# Nanobody changes against a gammaproteobacterial monooxygenase

The target is an antibiotic biosynthesis monooxygenase from Gammaproteobacteria.

Target sequence: MASFFSGAFTLYAVILRTTVGDLNEEYSEALKRMKTLAFEQYKCLEFYSMMDGSRRIAISYWKNEDDILQWKNNTEHRQIQEKAKNSWYTSYNIQIVDIKREYSYTLPNKQS

Starting nanobody, numbered sequentially along the chain: QVQLVESGGGLVQAGGSLRLSCAASGFTFSSRYMYWYRQAPGKEREWVAAISSGGGDAEYADSVKGRFTISRDNAKNTVYLQMNSLKPEDTAVYYCYVFAGGEYWGQGTQVTVSA

Modelled complex:
Amino acid sequence: MASFFSGAFTLYAVILRTTVGDLNEEYSEALKRMKTLAFEQYKCLEFYSMMDGSRRIAISYWKNEDDILQWKNNTEHRQIQEKAKNSWYTSYNIQIVDIKREYSYTLPNKQS
Amino acid sequence: QVQLVESGGGLVQAGGSLRLSCAASGFTFSSRYMYWYRQAPGKEREWVAAISSGGGDAEYADSVKGRFTISRDNAKNTVYLQMNSLKPEDTAVYYCYVFAGGEYWGQGTQVTVSA
């Protein structure tokens, strides 16, 4: 382990897992707007989203829980979430995760 | 040791273009989002653009959408900001940023847009 993080900073993830129904251009624009809001106003660090059939997974990364709370409480975000619950999601699950450790690797270029 | 070095700033007339570069080292560049921020005189630093690790997703602040394009070259460990249709309001120091086990900022490059 190259480093150990103490209470000086932490890393959190928000994991949204949804089952979606029929999606449209409005959904795509709402998703882009939620991501823009997260980065522009609330210091989101990373935001990934992917689909597998009717299932979507979105993962966002944050330095602290207060930024997550402020993002969730934003008026525009809440309006989009209400629209999603009423129009796009058939089910959803949200987890707030405290990340204890992270490792990153790049495979070295080597002759075979 | 994470290092970010911006270049490409300068003086340009309104309506002009500039391309900023940020050379990155000391972390796994291809696995990280990269960002541009800016800070105008007397204002707080504000987010400008973000690009995903593979370059497939880019997001922009509303004030720059349609005028700025973020891109990256993972073979060169470099992130770019193409700035078109520049306005005096774009005058700022532009910073490259990454979160890679901690927050890391470049030294910044000055962009000045004259009327």
């Amino acid at each position: 382990m190259a480093s150990f993080f103490s209470g000086a900073f932490t890393l959190y993830a928000v994991i949204l897992r949804t089952t979606v129904g029929d999606l449209n251009e409005e959904y795509s624009e709402a998703l882009k707007r939620m991501k823009t809001l997260a980065f522009e106003q609330y210091k989101c660090l990373e935001f990934y989203s992917m689909m597998d059939g009717s299932r979507r997974i979105a993962i966002s990364y944050w330095k602290n829980e207060d930024d997550i709370l402020q993002w969730k409480n934003n008026t525009e975000h809440r309006q989009i979430q209400e629209k999603a619950k009423n129009s796009w999601y058939t089910s959803y699950n949200i987890q707030i995760v405290d990340i204890k450790r992270e490792y990153s690797y790049t495979l070295p270029n080597k002759q075979s | 040791q994470v290092q970010l070095v911006e270049s490409g700033g300068g003086l340009v007339q309104a309506g002009g273009s500039l391309r900023l570069s940020c050379a990155a080292s000391g972390f796994t560049f291809s696995s990280r989002y990269m960002y541009w921020y800016r800070q105008a005189p007397g204002k707080e630093r504000e987010w400008v653009a973000a690009i995903s690790s593979g370059g497939g997703d880019a997001e922009y602040a509303d004030s720059v959408k349609g005028r700025f394009t973020i891109s990256r070259d993972n073979a060169k460990n470099t992130v770019y900001l193409q700035m078109n249709s520049l306005k005096p309001e774009d005058t700022a120091v532009y910073y490259c940023y990454v979160f890679a086990g901690g927050e890391y900022w470049g030294q910044g490059t000055q962009v000045t847009v004259s009327a």

All structures here are computed, so every effect on binding is a prediction rather than a measurement.

## Arg32 to Phe

Changing the nanobody's Arg32 to Phe in CDR1 is expected to hurt binding. The arginine forms a salt bridge with target Glu102, and the variant cannot be placed on the target with confidence. A neutral ring has no way to pair with a carboxylate, which probably accounts for the loss. Arg32 stays.

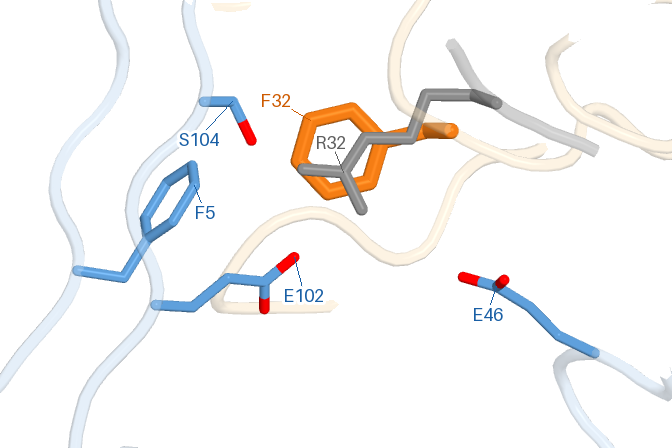
Arg32 to Phe, with the old side chain in gray, the new one in orange and target Phe5, Glu46, Glu102 and Ser104 in blue. Only one of the repeated predictions is pictured each time, with dashes for its possible hydrogen bonds; the text counts only contacts that most of the models share.

## Ser53 to Pro

With Ser53 to Pro in CDR2, the variant ranks about level with the starting design. Serine only grazes target Tyr48, whereas proline rests against it. The added contact brings no evident benefit, and the serine is kept.

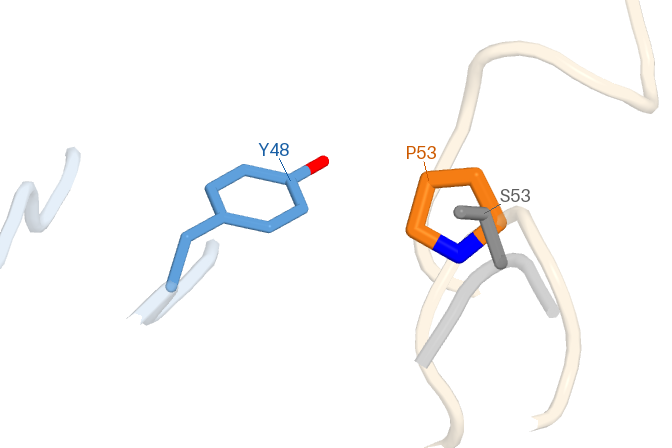
Ser53 to Pro beside target Tyr48.

## Ser30 to Thr, Phe99 to His and Glu103 to Tyr

Combining Ser30 to Thr, Phe99 to His and Glu103 to Tyr ranks lower than the start and yields no reliable complex. In the starting CDR3, Phe99 lies against target Leu11, Leu45 and Lys63, and Glu103 forms a salt bridge with that lysine. Ser30 in CDR1 hardly reaches target Thr106. A more polar ring beside the leucines and the removal of a charge pair are both plausible causes, but this variant cannot separate them.

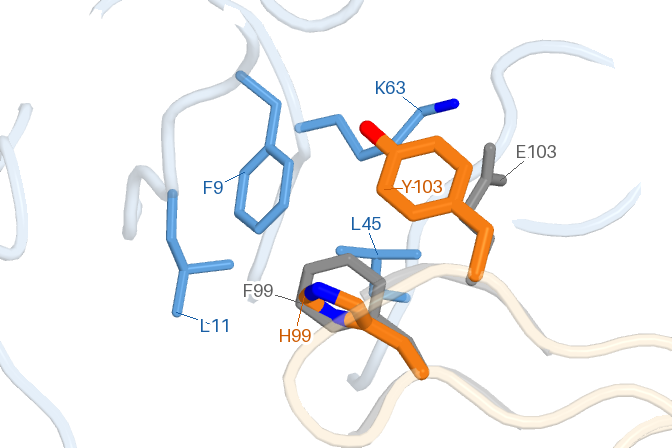
Phe99 to His and Glu103 to Tyr, overlaid on the earlier design's pose, with target Phe9, Leu11, Leu45 and Lys63.

## Tyr35 to Asn, Phe99 to Met and Glu103 to Pro

The calculation disfavors Tyr35 to Asn, Phe99 to Met and Glu103 to Pro together. Tyr35 in CDR1 originally contacts target Phe39 and Leu45 and hydrogen bonds to the Leu45 backbone. The variant gives up that ring, the ring at 99 and the charge facing target Lys63, while proline may also constrain CDR3. Its placement is too uncertain to show which matters.

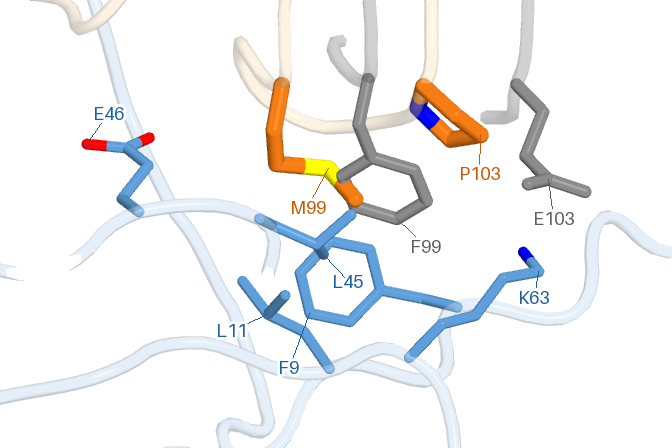
Phe99 to Met and Glu103 to Pro near target Phe9, Leu11, Leu45, Glu46 and Lys63.

## Thr28 to Ser, Phe99 to Ile and Gly101 to Ala

A variant carrying Thr28 to Ser, Phe99 to Ile and Gly101 to Ala is predicted to bind more weakly than the start, and its position on the target is unresolved. Thr28 in CDR1 only skims target Ser104, Tyr105 and Thr106, and Gly101 in CDR3 just reaches target Phe9. Branched isoleucine may fit the target's leucines less well than a flat ring, although the other changes could contribute. The starting design remains the best so far.

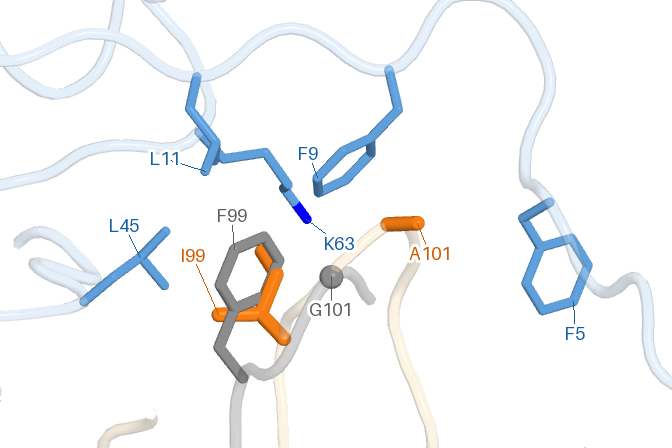
Phe99 to Ile and Gly101 to Ala with target Phe5, Phe9, Leu11, Leu45 and Lys63.

## Thr28 to Ile, Gly54 to Phe and Phe99 to Tyr

Together, Thr28 to Ile, Gly54 to Phe and Phe99 to Tyr give a variant predicted to bind more tightly. Ile28 settles against target Ser104 and Tyr105, where threonine made only glancing contact. Tyr99 still lies against target Leu45 and Lys63 and adds a hydrogen bond to the backbone of target Thr10, an interaction that phenylalanine's side chain lacks the hydroxyl to make.

Phe54 in CDR2 finds no steady partner in this model. The packing on target Leu11 drops out, as does the hydrogen bond from nanobody Glu59 to target Thr36. The new contacts presumably outweigh these losses, though no single change can be credited. All three carry forward in the best design so far.

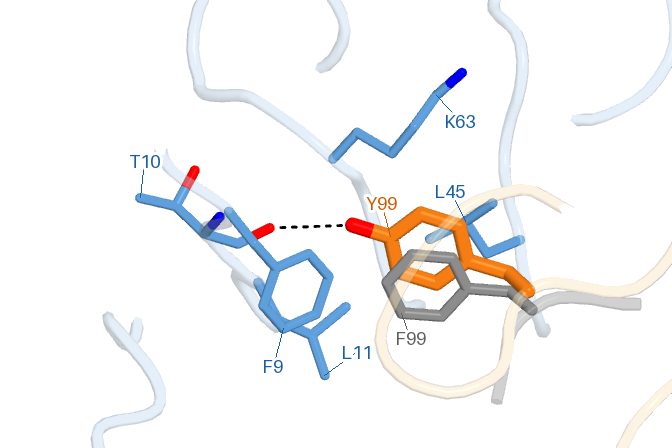
Phe99 to Tyr among target Phe9, Thr10, Leu11, Leu45 and Lys63.

## Ser31 to Leu

Ser31 to Leu in CDR1 leaves predicted binding essentially unchanged. Either side chain merely brushes target Ser104, so the larger hydrophobic group seems to find nothing to bury itself against. The change is not kept.

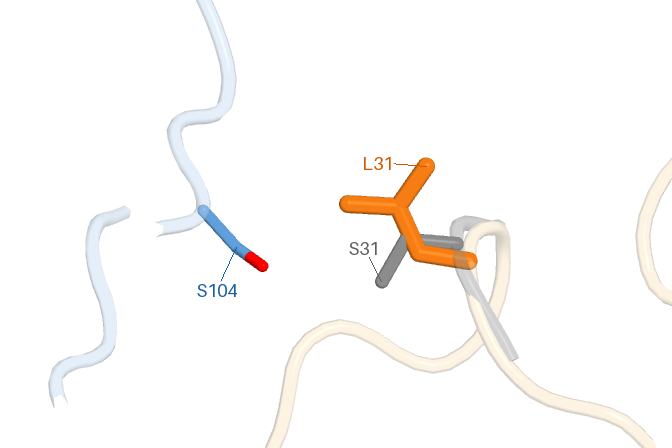
Ser31 to Leu next to target Ser104.

## Tyr99 to Lys

Changing Tyr99 to Lys ranks far lower than the best design so far. Tyrosine supplies both the bond to the target's Thr10 backbone and packing against target Leu45 and Lys63, while the lysine variant has no dependable binding geometry. Losing the ring and bringing a positive charge toward target Lys63 may both be costly.

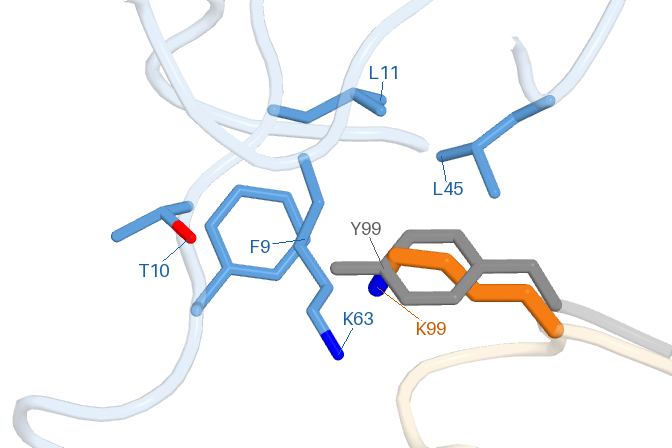
Tyr99 to Lys with target Phe9, Thr10, Leu11, Leu45 and Lys63.

## Tyr99 to Gln

Tyr99 to Gln is strongly disfavored by the calculation, and again no convincing complex emerges. Glutamine is neutral, so charge repulsion cannot be the whole story at this position. It can hydrogen bond but lacks a broad, rigid face to lay against target Leu45 and Lys63, which suggests that the ring itself matters. Tyr99 stays.

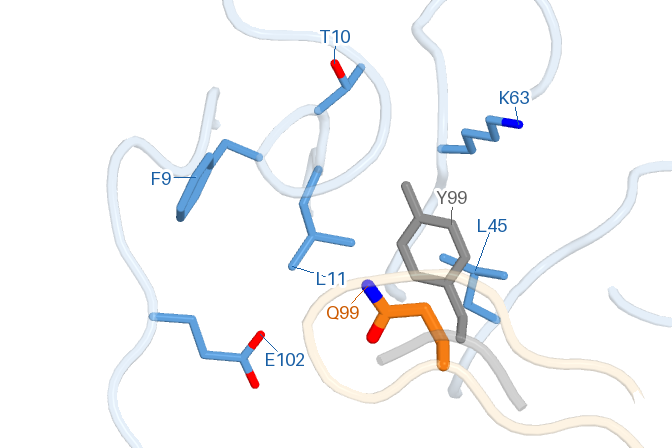
Tyr99 to Gln with target Phe9, Thr10, Leu11, Leu45, Lys63 and Glu102.

## Ser31 to Asn, Tyr35 to Glu and Phe54 to Ser

With Ser31 to Asn, Tyr35 to Glu and Phe54 to Ser, the nanobody is predicted to bind much more weakly and cannot be positioned reliably. Ser31 and Phe54 have little contact to lose, whereas Tyr35 sits against target Phe39 and Leu45. A carboxylate beside that hydrophobic surface, with target Glu46 nearby, is a reasonable suspect, but it is not tested alone. None of these changes is kept.

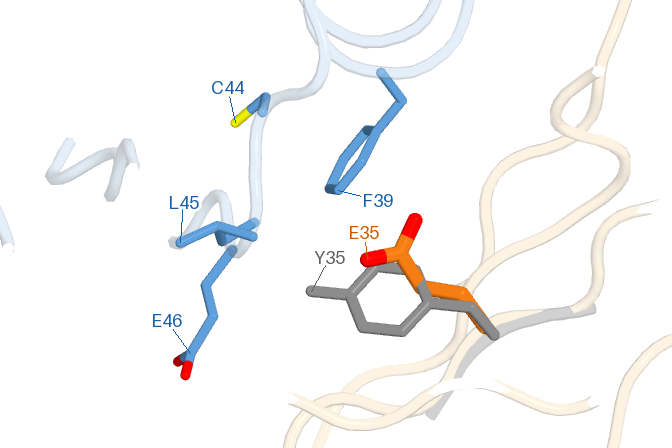
Tyr35 to Glu, overlaid on the earlier design's pose, with target Phe39, Cys44, Leu45 and Glu46.

## Tyr35 to Phe

On its own, Tyr35 to Phe is expected to help. The ring keeps its contacts with target Phe39 and Leu45 and gives up the hydrogen bond to the Leu45 backbone. That bond may not repay the cost of taking the hydroxyl out of water, or the site may prefer a shorter side chain. This variant becomes the best design so far.

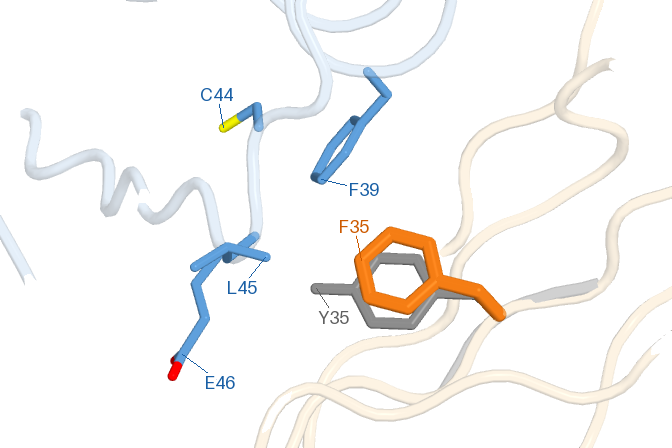
Tyr35 to Phe beside target Phe39, Cys44, Leu45 and Glu46.

## Ser53 to Ile

Ser53 to Ile makes little difference to the ranking. In the best design so far, Ser53 hydrogen bonds to target Tyr48, which isoleucine only touches lightly. Taken with the proline result, this suggests a tolerant position whose hydrogen bond is worth little. Serine is retained.

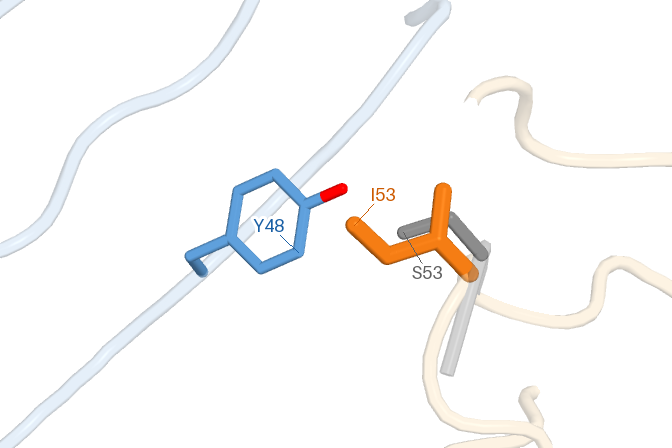
Ser53 to Ile beside target Tyr48.

## Ile28 to Thr, Ser30 to Thr and Asp57 to Asn

The combination of Ile28 to Thr, Ser30 to Thr and Asp57 to Asn ranks about the same as the best design so far. Thr28 still contacts target Ser104 but trades packing on target Tyr105 for a hydrogen bond to target Ser3. Either residue at 30 hydrogen bonds to target Thr106. In CDR2, Asn57 loses aspartate's salt bridge to target Lys35. These effects may cancel or may each be small, and the variant is set aside.

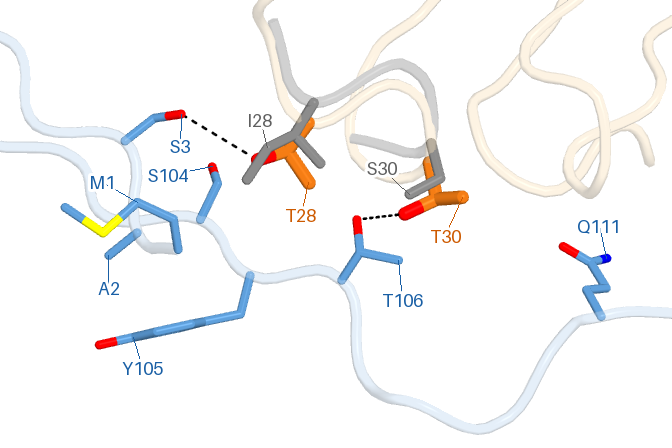
Ile28 to Thr and Ser30 to Thr near target Met1, Ala2, Ser3, Ser104, Tyr105 and Thr106.

## Tyr99 to Arg

Weaker binding is predicted for Tyr99 to Arg. Arginine preserves the bond to the target's Thr10 backbone and the contacts with target Leu11 and Leu45, all of which tyrosine makes at this stage. What disappears is the packing against target Lys63. A neutral ring is probably a better neighbor for that lysine than another positive charge, and Tyr99 is kept.

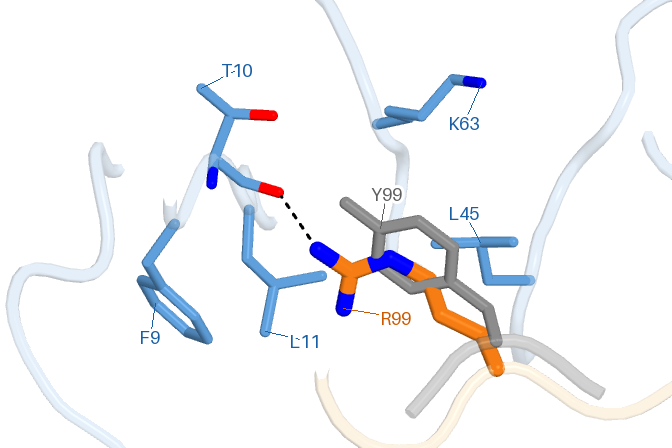
Tyr99 to Arg among target Phe9, Thr10, Leu11, Leu45 and Lys63.

## Asp57 to Tyr

Asp57 to Tyr is expected to hurt. Tyrosine makes no lasting contact to replace the salt bridge with target Lys35, and nanobody Glu59 loses its own bridge to that lysine as well. This wider disruption may explain why tyrosine is disfavored when the variant containing Asn57 is tolerated. Asp57 stays.

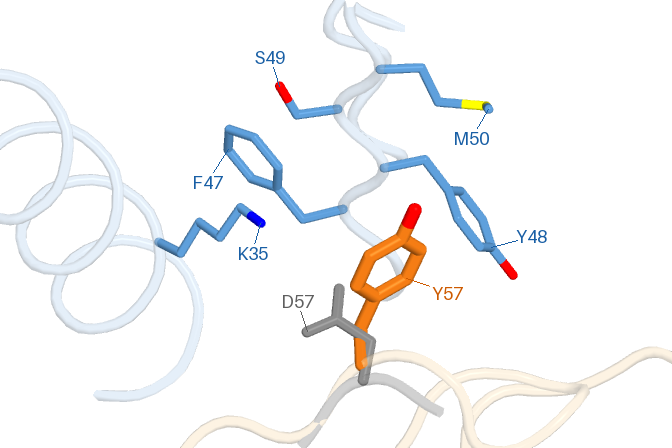
Asp57 to Tyr with target Lys35, Phe47, Tyr48, Ser49 and Met50.

## Phe35 to Thr

The variant with Phe35 to Thr ranks higher and becomes the best design so far. Phenylalanine contacts target Phe39 and Leu45, while threonine has no steady target contact, so the local contacts do not explain the gain. Elsewhere, nanobody Tyr33 gains a backbone hydrogen bond with target Glu46, and nanobody Tyr97 now rests on target Leu45. A smaller residue may let its neighbors seat more closely, which would also fit the earlier gain from trimming tyrosine to phenylalanine.

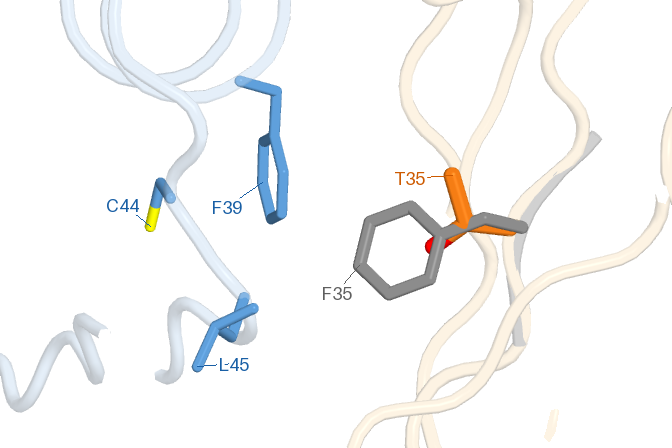
Phe35 to Thr near target Phe39, Cys44 and Leu45.

## Ile28 to Leu, Tyr33 to Ser and Glu59 to Trp

Making Ile28 to Leu, Tyr33 to Ser and Glu59 to Trp at once ranks far lower. Leu28 keeps contact with target Ser104 but loses target Met1, Ala2 and Tyr105. Trp59 in CDR2 still lies against target Lys35 and Phe39 but cannot form glutamate's salt bridge.

Tyr33 in CDR1 spans target Phe39, Glu46, Phe47 and Tyr48, with backbone-mediated hydrogen bonds to Glu46 and Phe47. Ser33 packs only against target Glu46 and bonds to the target's Leu45 backbone. New hydrogen bonds from nanobody Ser53 to target Glu46 evidently do not compensate. Losing the Tyr33 ring looks costly, but all three changes remove interactions, and none is carried forward.

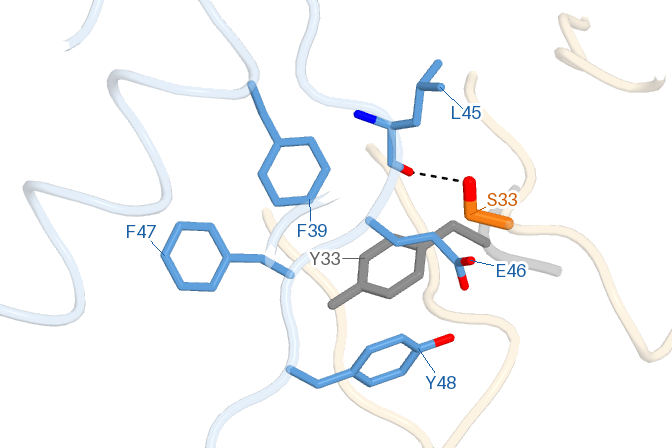
Tyr33 to Ser with target Phe39, Leu45, Glu46, Phe47 and Tyr48.

## Thr28 to Ile, Tyr35 to Thr, Gly54 to Phe and Phe99 to Tyr together

The best design overall carries these four changes and ranks far higher than the start. Its interface is modeled with moderate confidence.

Final nanobody: QVQLVESGGGLVQAGGSLRLSCAASGFIFSSRYMTWYRQAPGKEREWVAAISSFGGDAEYADSVKGRFTISRDNAKNTVYLQMNSLKPEDTAVYYCYVYAGGEYWGQGTQVTVSA

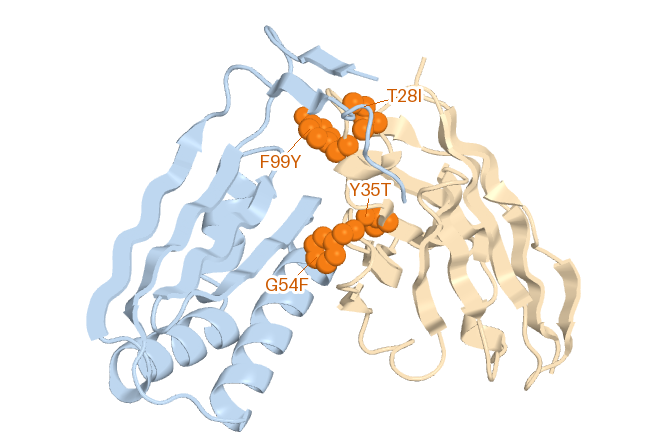
The whole final complex, with the target in pale blue, the nanobody in pale orange and side chains that differ from the start as orange spheres.

## What this target wants from a binder

The predictions most clearly favor tyrosine at nanobody position 99, where a neutral ring covers target Leu11, Leu45 and Lys63 and the residue hydrogen bonds to the target's Thr10 backbone. They also support keeping nanobody Tyr33 along the target strand from Glu46 to Tyr48, although it is never changed alone. Nanobody Trp47 and Ala50 on target Phe39, and Tyr97 on target Leu45, complete this patch in the model but are untested. At position 35, small, uncharged threonine is favored over either aromatic residue tried.

Around this core, the favored designs match charges: nanobody Arg32 with target Glu102, Asp57 and Glu59 with target Lys35, Asp62 with target Arg33, and Glu103 with target Lys63. In the final model, nanobody Ile28 packs against the target's N-terminus, Ser104 and Tyr105, and Phe54 meets target Tyr48, though neither has a separately demonstrated benefit. Nanobody positions 31 and 53 appear tolerant.

The predictions argue against Lys, Gln or Arg at 99, Phe at 32 and Tyr at 57. With less certainty, because other changes accompany them, they also disfavor His, Met or Ile at 99, Glu or Asn at 35, and shrinking Tyr33 to Ser.